# Fitting a minibinder to the helices and strands of ZapA

This site on ZapA, a cell division protein from Bacteroidota, poses a mixed chemical problem. Its helices and strands present nonpolar side chains among charged ones, along with exposed backbone groups. A binder must cover the oily surface while compensating any polar groups it takes out of water.

Target sequence: MSEKLKIKISIANRVYPLIIDPKKEESLRIAAQEINSLVKKIEENYSVQDKQDALAMCALQISANKKQSIIKDNELINELENKIDSINNLFNKK

Starting binder, 63 residues: QERLRDDDDDDDDDAGSADGIAAKALQRAVDVINANDGDNDDDVIVILAVALVIAEAVRKLNS

Folding the sequences together gives this model.
Amino acid sequence: MSEKLKIKISIANRVYPLIIDPKKEESLRIAAQEINSLVKKIEENYSVQDKQDALAMCALQISANKKQSIIKDNELINELENKIDSINNLFNKK
Amino acid sequence: QERLRDDDDDDDDDAGSADGIAAKALQRAVDVINANDGDNDDDVIVILAVALVIAEAVRKLNS
């Protein structure tokens, strides 16, 4: 599919006309919705008046959450690798 | 050399609006998302969040 879809997405009270892969539309809209919610919380919790500052804090929070999610994924991968190693160790006894 | 060193202090004539320049910056990040064949939604939100910071900074510099 080489089709592109033109949509309008509202983020932080701005509407952005974007050209997207239709397969990515749901992910993009969910991401935008999460960003909108976090920006609103930041503006309320920290009395941030500058939208650029609110967006910067939002990006920091999201980046920190991704690092935490990567750590969890690594823990799941390590758990699976440990199970595989346990099976291999039954054959190697080292 | 070209006039690129002036950093476009009068870039209003280039796009005619700060909103247009900011939207273009955001579209570049969306192009990365579109080209990514992975199904990693966590990458989408990080890319979008960083792109929005850049777009807002560009908009302020050109407004």
């Amino acid at each position: 599919m080489s089709e592109k879809l033109k949509i309008k997405i509202s983020i932080a009270n701005r509407v952005y006309p974007l050209i997207i892969d239709p397969k990515k539309e749901e992910s993009l809209r969910i991401a935008a919705q999460e960003i909108n919610s976090l920006v609103k919380k930041i503006e309320e919790n920290y009395s941030v008046q500058d939208k650029q500052d609110a967006l910067a804090m939002c990006a920091l929070q999201i980046s920190a959450n991704k690092k935490q999610s990567i750590i969890k994924d690594n823990e799941l991968i390590n758990e699976l690798e440990n199970k595989i190693d346990s099976i291999n160790n039954l054959f190697n006894k080292k | 050399q070209e006039r690129l060193r002036d950093d476009d202090d009068d870039d209003d004539d280039d796009a005619g609006s700060a909103d247009g320049i900011a939207a273009k910056a955001l579209q570049r990040a969306v192009d990365v998302i579109n080209a990514n064949d992975g199904d990693n939604d966590d990458d989408v939100i990080v890319i979008l969040a960083v792109a929005l910071v850049i777009a807002e900074a560009v908009r302020k510099l050109n407004s």

All structures and effects on binding described here are computed predictions rather than measurements. Each round mutates the parent, meaning the best binder so far.

## Round 1: V46L+R59I

Predicted binding by the V46L+R59I variant trails that of the parent. In the binder's second helix, Leu46 keeps valine's contacts with target Ile62 and Lys66 and adds Ser63. Ile59 still rests against target Arg14, without arginine's repelling charge. Both changes look reasonable locally, but the binder loses a hydrogen bond to target Ser27 and packing against Leu28 and Ile35, which may outweigh them. Neither is kept.

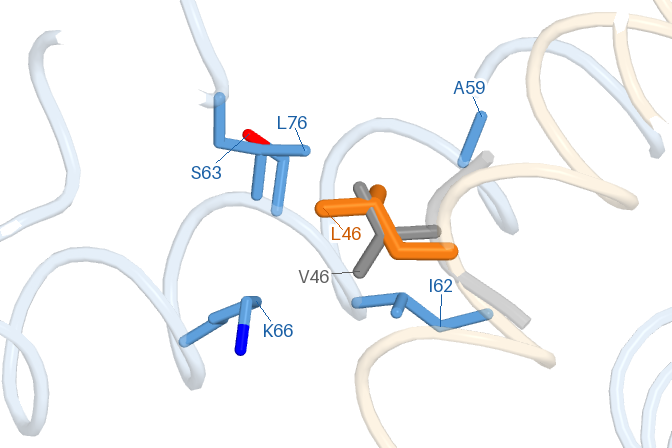
V46L near target Ile62, Ser63 and Lys66, with the old side chain gray, the new one orange and target residues blue. Only one of the repeated predictions is pictured each time, with dashes for its possible hydrogen bonds; the text follows the consensus of the predictions, so the two can differ.

## Round 2: I45A+V53R

Should the binder carry I45A+V53R, its affinity is expected to fall sharply, so the parent stays. Binder Ile45 lies against target Ala31, Glu34, Ile35 and Ile62, while binder Val53 covers target Leu55 and Ala56. The variant cannot be placed reliably. Alanine probably leaves a cavity, and arginine brings charge onto a nonpolar patch, so either could be responsible.

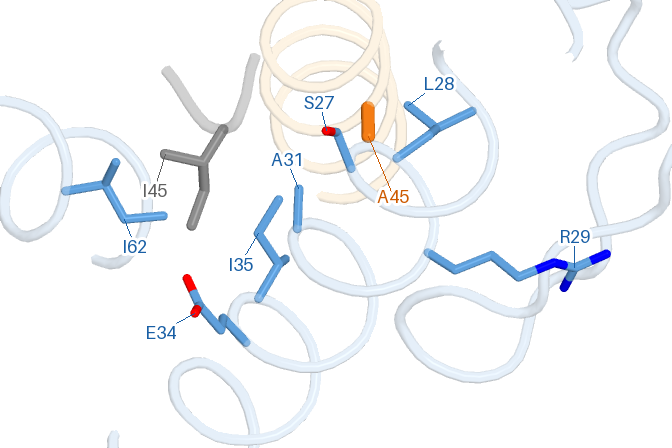
I45A among target Ala31, Glu34, Ile35 and Ile62.

## Round 3: D41E+L52Q

The D41E+L52Q variant is predicted to bind far less tightly than the parent and is dropped. Its position on the target is uncertain. In the parent, Asp41 hydrogen-bonds to target Ser27, and Leu52 nestles among target Ile11, Tyr16 and Ile35. Burying glutamine's polar amide there is plausibly costly, though the longer Glu41 may also contribute.

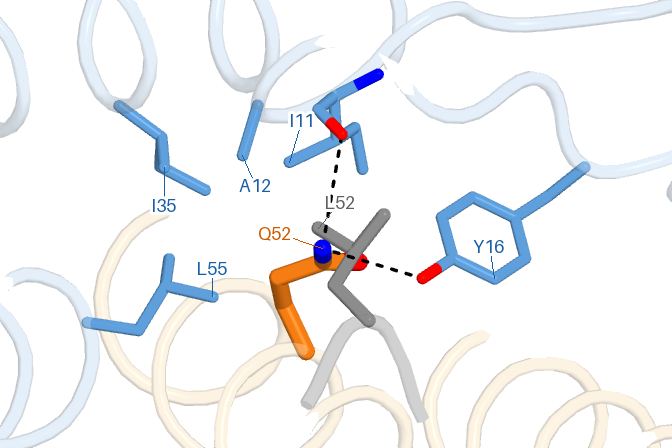
L52Q beside target Ile11, Tyr16 and Ile35.

## Round 4: D37Y+L52V

The D37Y+L52V variant is modelled to associate much less readily than the parent, which remains in place. Binder Asp37, in a loop, only grazes target Lys24, so suspicion falls on position 52. Valine is nonpolar but may be too short to reach target Ile11, Tyr16 and Ile35. No dependable complex emerges to check this.

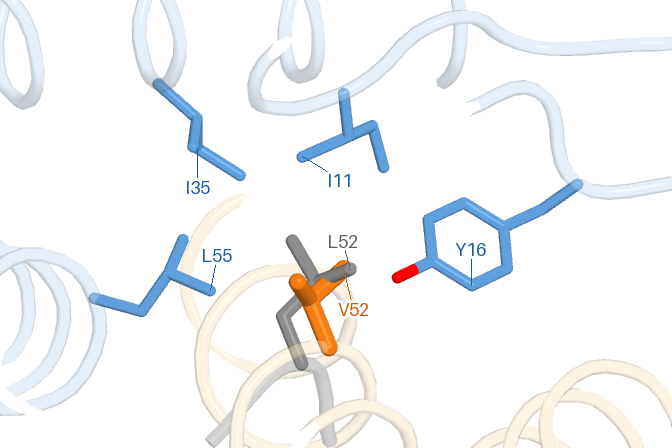
L52V facing target Ile11, Tyr16, Ile35 and Leu55.

## Round 5: D43Q+I45Q+L48I

With D43Q+I45Q+L48I, the binder is predicted to engage the target far less readily, and the set is discarded. Without a trustworthy structure, the old contacts are the guide. Gln43 cannot reproduce aspartate's salt bridge to target Lys66, and Gln45 makes a packing position polar. Ile48 moves the branch point of a leucine that fits against target Ile11, Leu28, Ala31, Ala32 and Ile35.

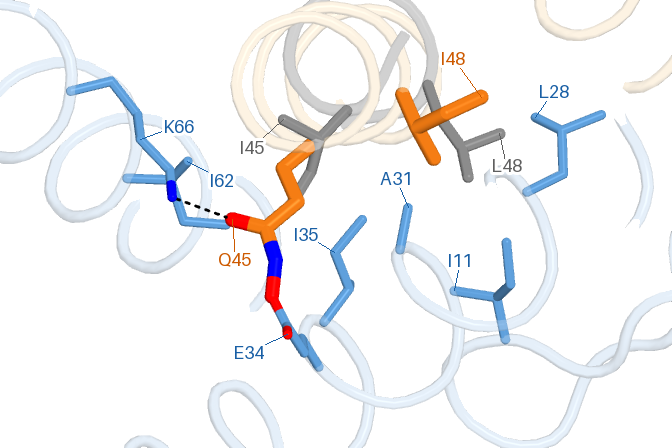
I45Q+L48I near target Leu28, Ala31, Ile35 and Ile62.

## Round 6: A49F+L52I

Computed binding by A49F+L52I falls far behind the parent's, with no clear binding mode, and neither mutation survives. Binder Ala49 sits against target Ala59, where a phenyl ring may not fit. Isoleucine at 52 preserves leucine's volume but branches nearer the backbone, perhaps spoiling the fit to target Ile11, Tyr16 and Ile35.

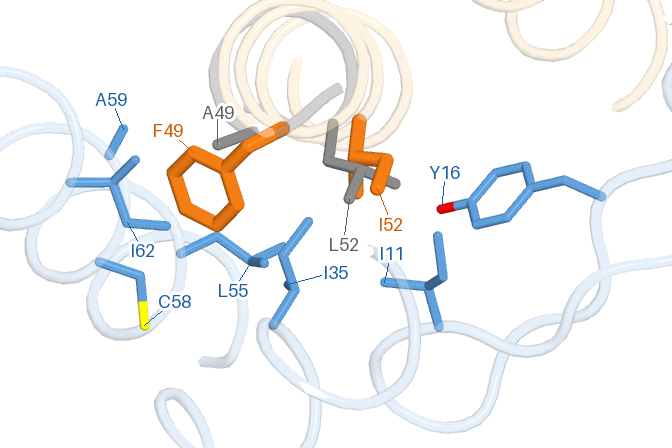
A49F+L52I with target Ile11, Tyr16, Ile35 and Ala59.

## Round 7: E2I+D10P

Should the binder carry E2I+D10P, its predicted affinity rises, and this variant becomes the parent. Binder Glu2 has no lasting contact, whereas Ile2 brushes target Lys4, Lys6 and Ile19. Its neighbours gain backbone hydrogen bonds: binder Gln1 with target Lys4, and binder Arg3 with target Lys4 and Lys6. Isoleucine favors extended backbones and may encourage this strand pairing. Loop position 10 has no stable partner before or after, but proline could help by stiffening the chain.

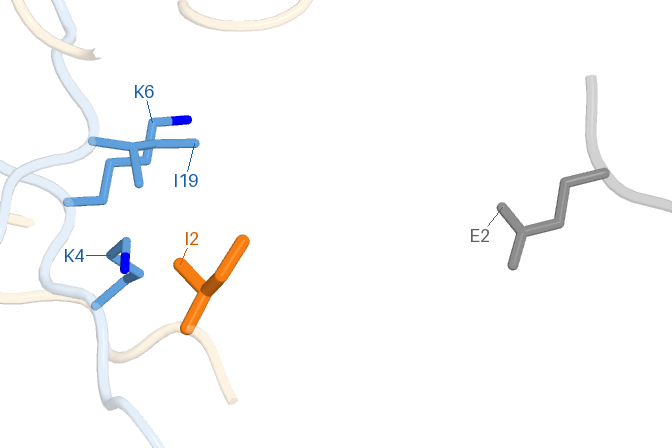
E2I alongside target Lys4, Lys6 and Ile19.

## Round 8: Q27S+D43Y

The Q27S+D43Y variant is expected to associate far less readily than the parent and is set aside. In the binder's first helix, Gln27 lies against target Ile19 and hydrogen-bonds to its backbone, while the shorter serine does neither. Binder Tyr43 trades the salt bridge with target Lys66 for packing against Ile70 and Leu76. The new nonpolar contact apparently fails to repay the lost polar ones.

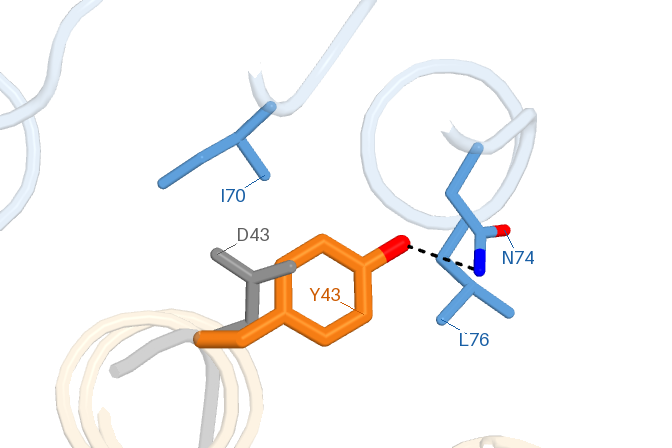
D43Y near target Ile70, Asn74 and Leu76.

## Round 9: D11T+N40W+E56R

Given D11T+N40W+E56R, the binder is predicted to hold the target much less tightly, so the parent stands. Binder loop residues Asp11 and Asn40 make little or no contact. Binder Glu56, however, forms a salt bridge with target Arg14 and lies against Lys51, Gln52 and Leu55. Reversing that charge is the likeliest cause, although the variant's placement is too uncertain to show it.

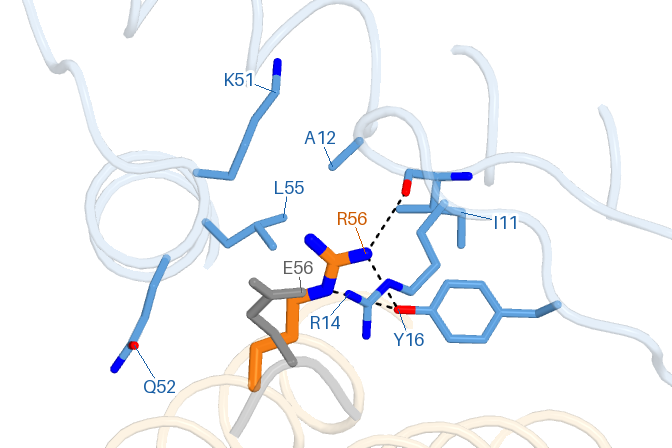
E56R among target Arg14, Lys51, Gln52 and Leu55.

## Round 10: V44I+I45L

With V44I+I45L, the binder is modelled to bind more readily, and both mutations pass into the parent. Val44 touches target Ser27 and Leu28, whereas Ile44 keeps only Leu28. Leu45 retains isoleucine's partners, target Ala31, Glu34, Ile35 and Ile62. Elsewhere, binder Ile33 gains a backbone hydrogen bond to target Lys24, and binder Leu48 loses target Ala32. These contacts do not clearly explain the gain, which may reflect a closer match in shape.

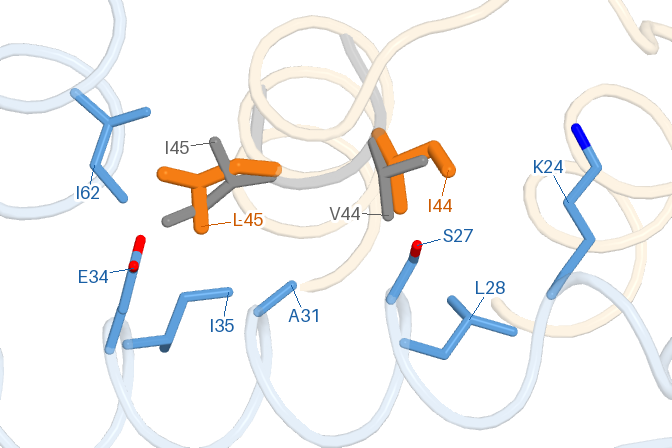
V44I+I45L against target Leu28, Ala31, Ile35 and Ile62.

## Round 11: D42V+A49V+A57Y

Predicted binding by D42V+A49V+A57Y lags far behind the parent's, and none is retained. Each new side chain makes more contact: Val42 with target Lys66, Tyr57 with target Gln52, and Val49 with target Cys58 and Ile62 as well as Ile35 and Ala59. Yet binder Ile2 leaves target Ile19, and binder Ile33 loses its bond to target Lys24. Added bulk may shift how the binder sits, consistent with the phenylalanine tried at 49.

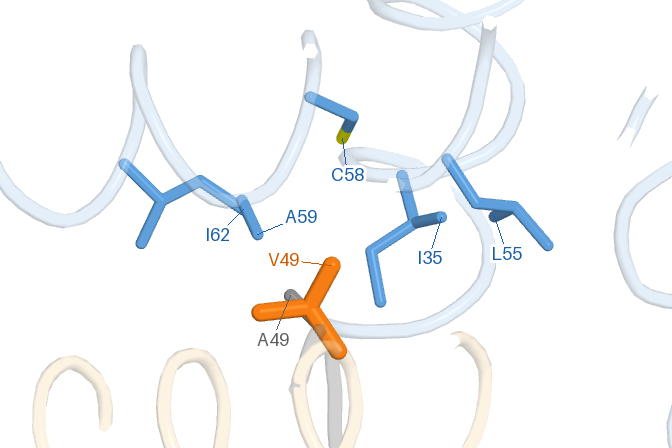
A49V amid target Ile35, Cys58, Ala59 and Ile62.

## Round 12: R3E+E56D

Should the binder carry R3E+E56D, its computed affinity drops steeply, leaving the parent unchanged. Binder Arg3 pairs with the target strand and forms a salt bridge to target Glu3. Glutamate loses both, perhaps through repulsion, and neighbouring strand contacts disappear too. Binder Asp56 still touches target Gln52 and Leu55 but no longer bridges to Arg14, suggesting that reach matters as well as charge.

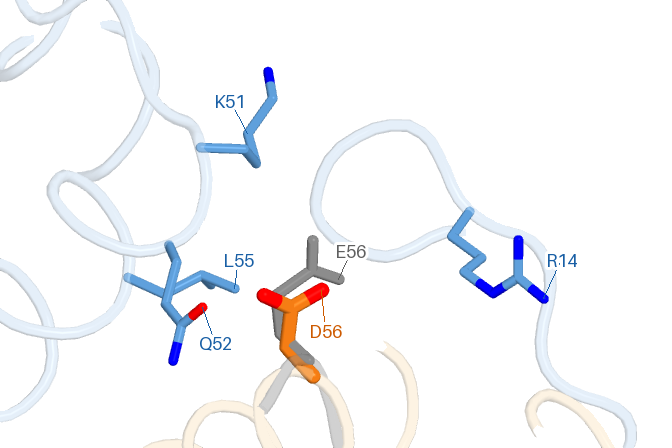
E56D near target Arg14, Gln52 and Leu55.

## Round 13: L4E+D8P

The L4E+D8P variant is predicted to bind less tightly than the parent and is not kept. Binder Glu4 preserves leucine's packing against target Lys6 and adds a salt bridge. Position 8 remains without a steady partner, but binder Asp6 loses target Ile7, Lys8 and Arg29. Proline may distort the loop, or glutamate may suit the strand less well. A new salt bridge does not guarantee a gain.

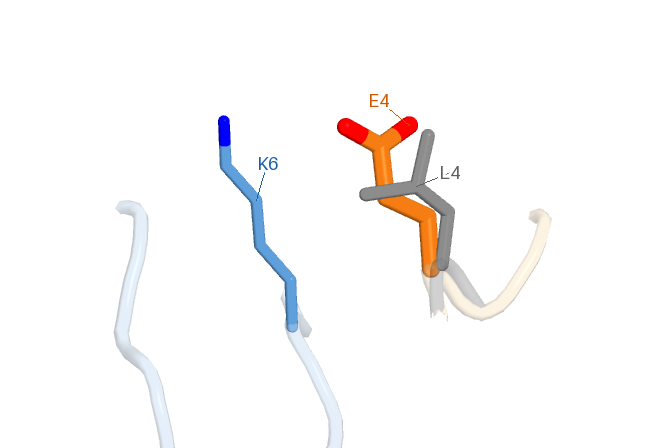
L4E beside target Lys6.

## Round 14: D8W+Q27W

The D8W+Q27W variant is modelled to associate far less readily, so the parent continues. Unlike aspartate, binder Trp8 spreads across target Lys6, Ile7, Lys8 and Pro17. Binder Trp27 abandons target Ile19 for Leu18 and the backbone of Pro17. Binder Ile2 and Asp6 also lose contacts with the target strands, suggesting that the large rings displace a better arrangement.

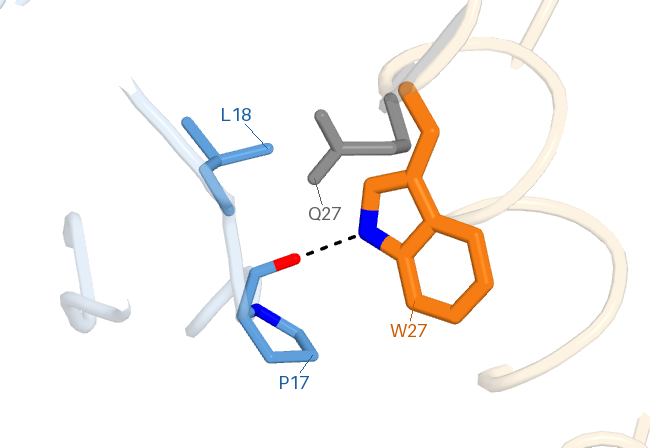
Q27W next to target Pro17 and Leu18.

## Round 15: R5K+D39E+V53K

With R5K+D39E+V53K, the binder is expected to bind much less readily, and all three are dropped. No reliable complex is obtained. Binder Arg5 touches target Leu5 and Ile7 and forms a salt bridge with Glu25, a geometry lysine may not match. Binder Asp39 merely skims target Lys24. Lys53, like the earlier arginine, would put charge against nonpolar target Leu55 and Ala56, a plausible shared cause.

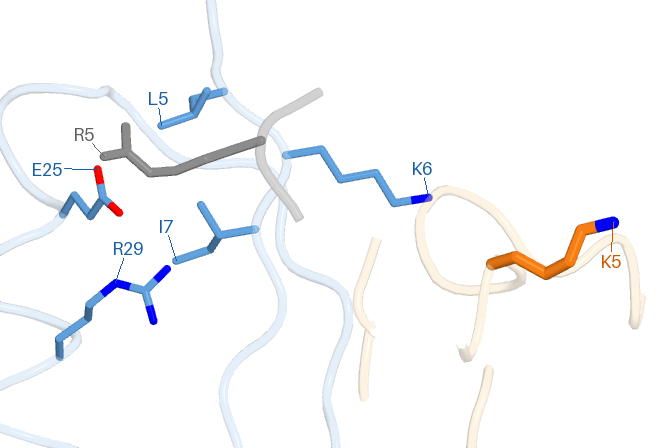
R5K near target Leu5, Ile7, Glu25 and Arg29.

## Round 16: D43Q+E56R+K60Q

Computed binding by D43Q+E56R+K60Q falls far short of the parent's, and the variant is discarded. Salt bridges to target Lys66, Arg14 and Asp50 all vanish. Instead, Gln43 touches target Leu76, Arg56 hydrogen-bonds to target Tyr16 and the Ala12 backbone, and Gln60 hydrogen-bonds to target Gln52. These seem poor compensation, especially with Arg56 now close to the positive charge of target Arg14.

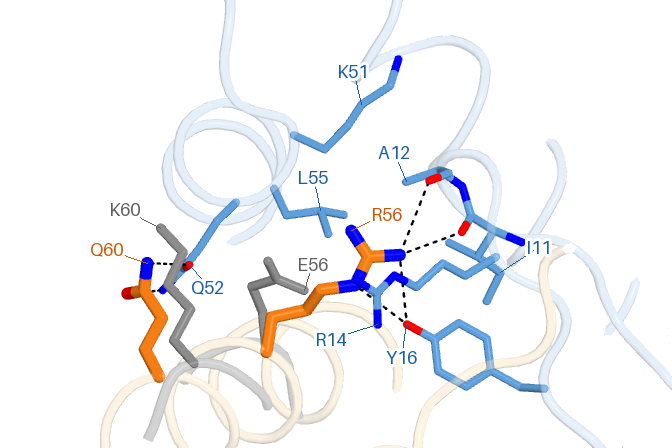
E56R+K60Q with target Ala12, Arg14, Tyr16 and Gln52.

## Round 17: P10A+I47L+V50D

Should the binder carry P10A+I47L+V50D, its predicted affinity holds about steady, and the parent is retained. Binder positions 10 and 47 have no persistent contacts in either form. Val50 only grazes target Ala59, and Asp50 grazes Ala59 and Ser63, probably leaving its charge in water. The tolerated loss of proline hints that Ile2 mattered more in round 7.

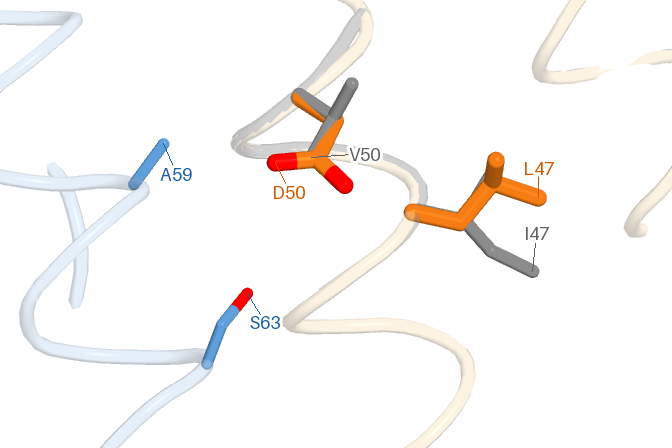
I47L+V50D with target Ala59 and Ser63.

## Round 18: D8S+D13Y+R59Y

The D8S+D13Y+R59Y variant is predicted to bind more tightly than the parent, and all three mutations are kept. Binder Tyr13, replacing an unengaged aspartate, rests on target Pro17 and hydrogen-bonds to the Val15 backbone. Binder Tyr59 gives up a hydrogen bond to target Tyr16 but stays against Arg14 without repelling it. Ser8, like aspartate, has no steady partner.

Either tyrosine may help, though removing the charge at 59 did not bring a net gain in round 1. Binder Asp6 loses the same contacts as in round 13, so that loss alone is a weak explanation for the earlier decline.

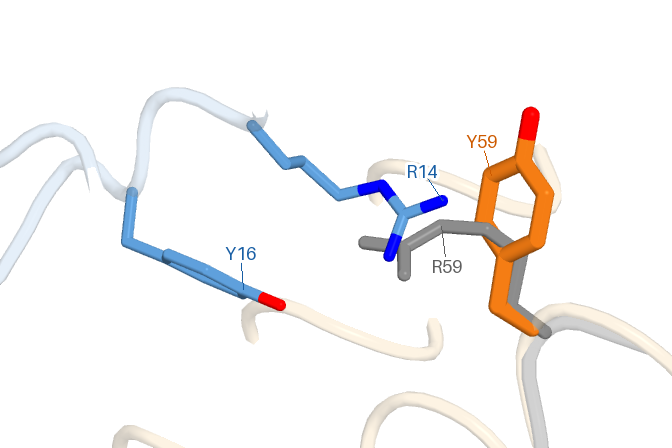
R59Y beside target Arg14 and Tyr16.

## The resulting design

The best design carries E2I+D8S+D10P+D13Y+V44I+I45L+R59Y. It is predicted to bind far better than the starting binder, and its interface is modelled with confidence.

Final sequence: QIRLRDDSDPDDYDAGSADGIAAKALQRAVDVINANDGDNDDDILVILAVALVIAEAVYKLNS

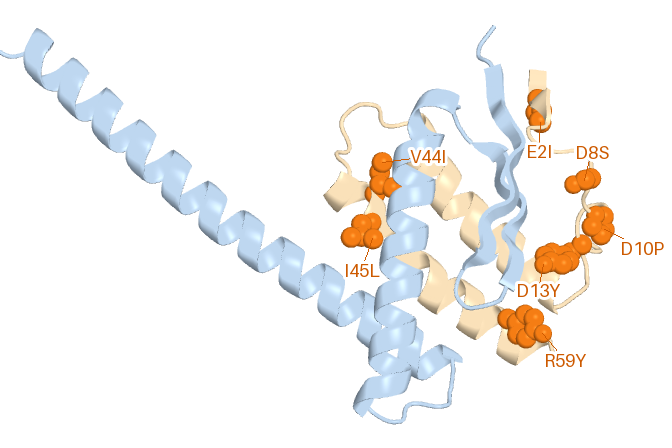
The whole final complex, with the target pale blue, the binder pale orange and side chains that differ from the start as orange spheres.

## What ZapA wants from a binder

Because mutations always came in groups, these preferences are inferences. The predictions favor a closely fitted nonpolar face on the binder's second helix: leucines at 45, 48 and 52 around target Ile35, a small alanine at 49 and valine at 53. Around that face, they favor complementary charges, with binder Asp43, Glu56 and Lys60 meeting target Lys66, Arg14 and Asp50, respectively.

Along the target's strands, they favor backbone pairing supported by binder Ile2 and Arg3, and a glutamine at 27 that reaches the backbone of target Ile19. Tyrosines at binder positions 13 and 59 appear to suit target Pro17 and Arg14.

The predictions argue against making the helical face polar, shrinking or rebranching its leucines, enlarging position 49, or shortening Glu56 or reversing its charge. They also disfavor bulky additions that win local contacts while disturbing the rest of the interface.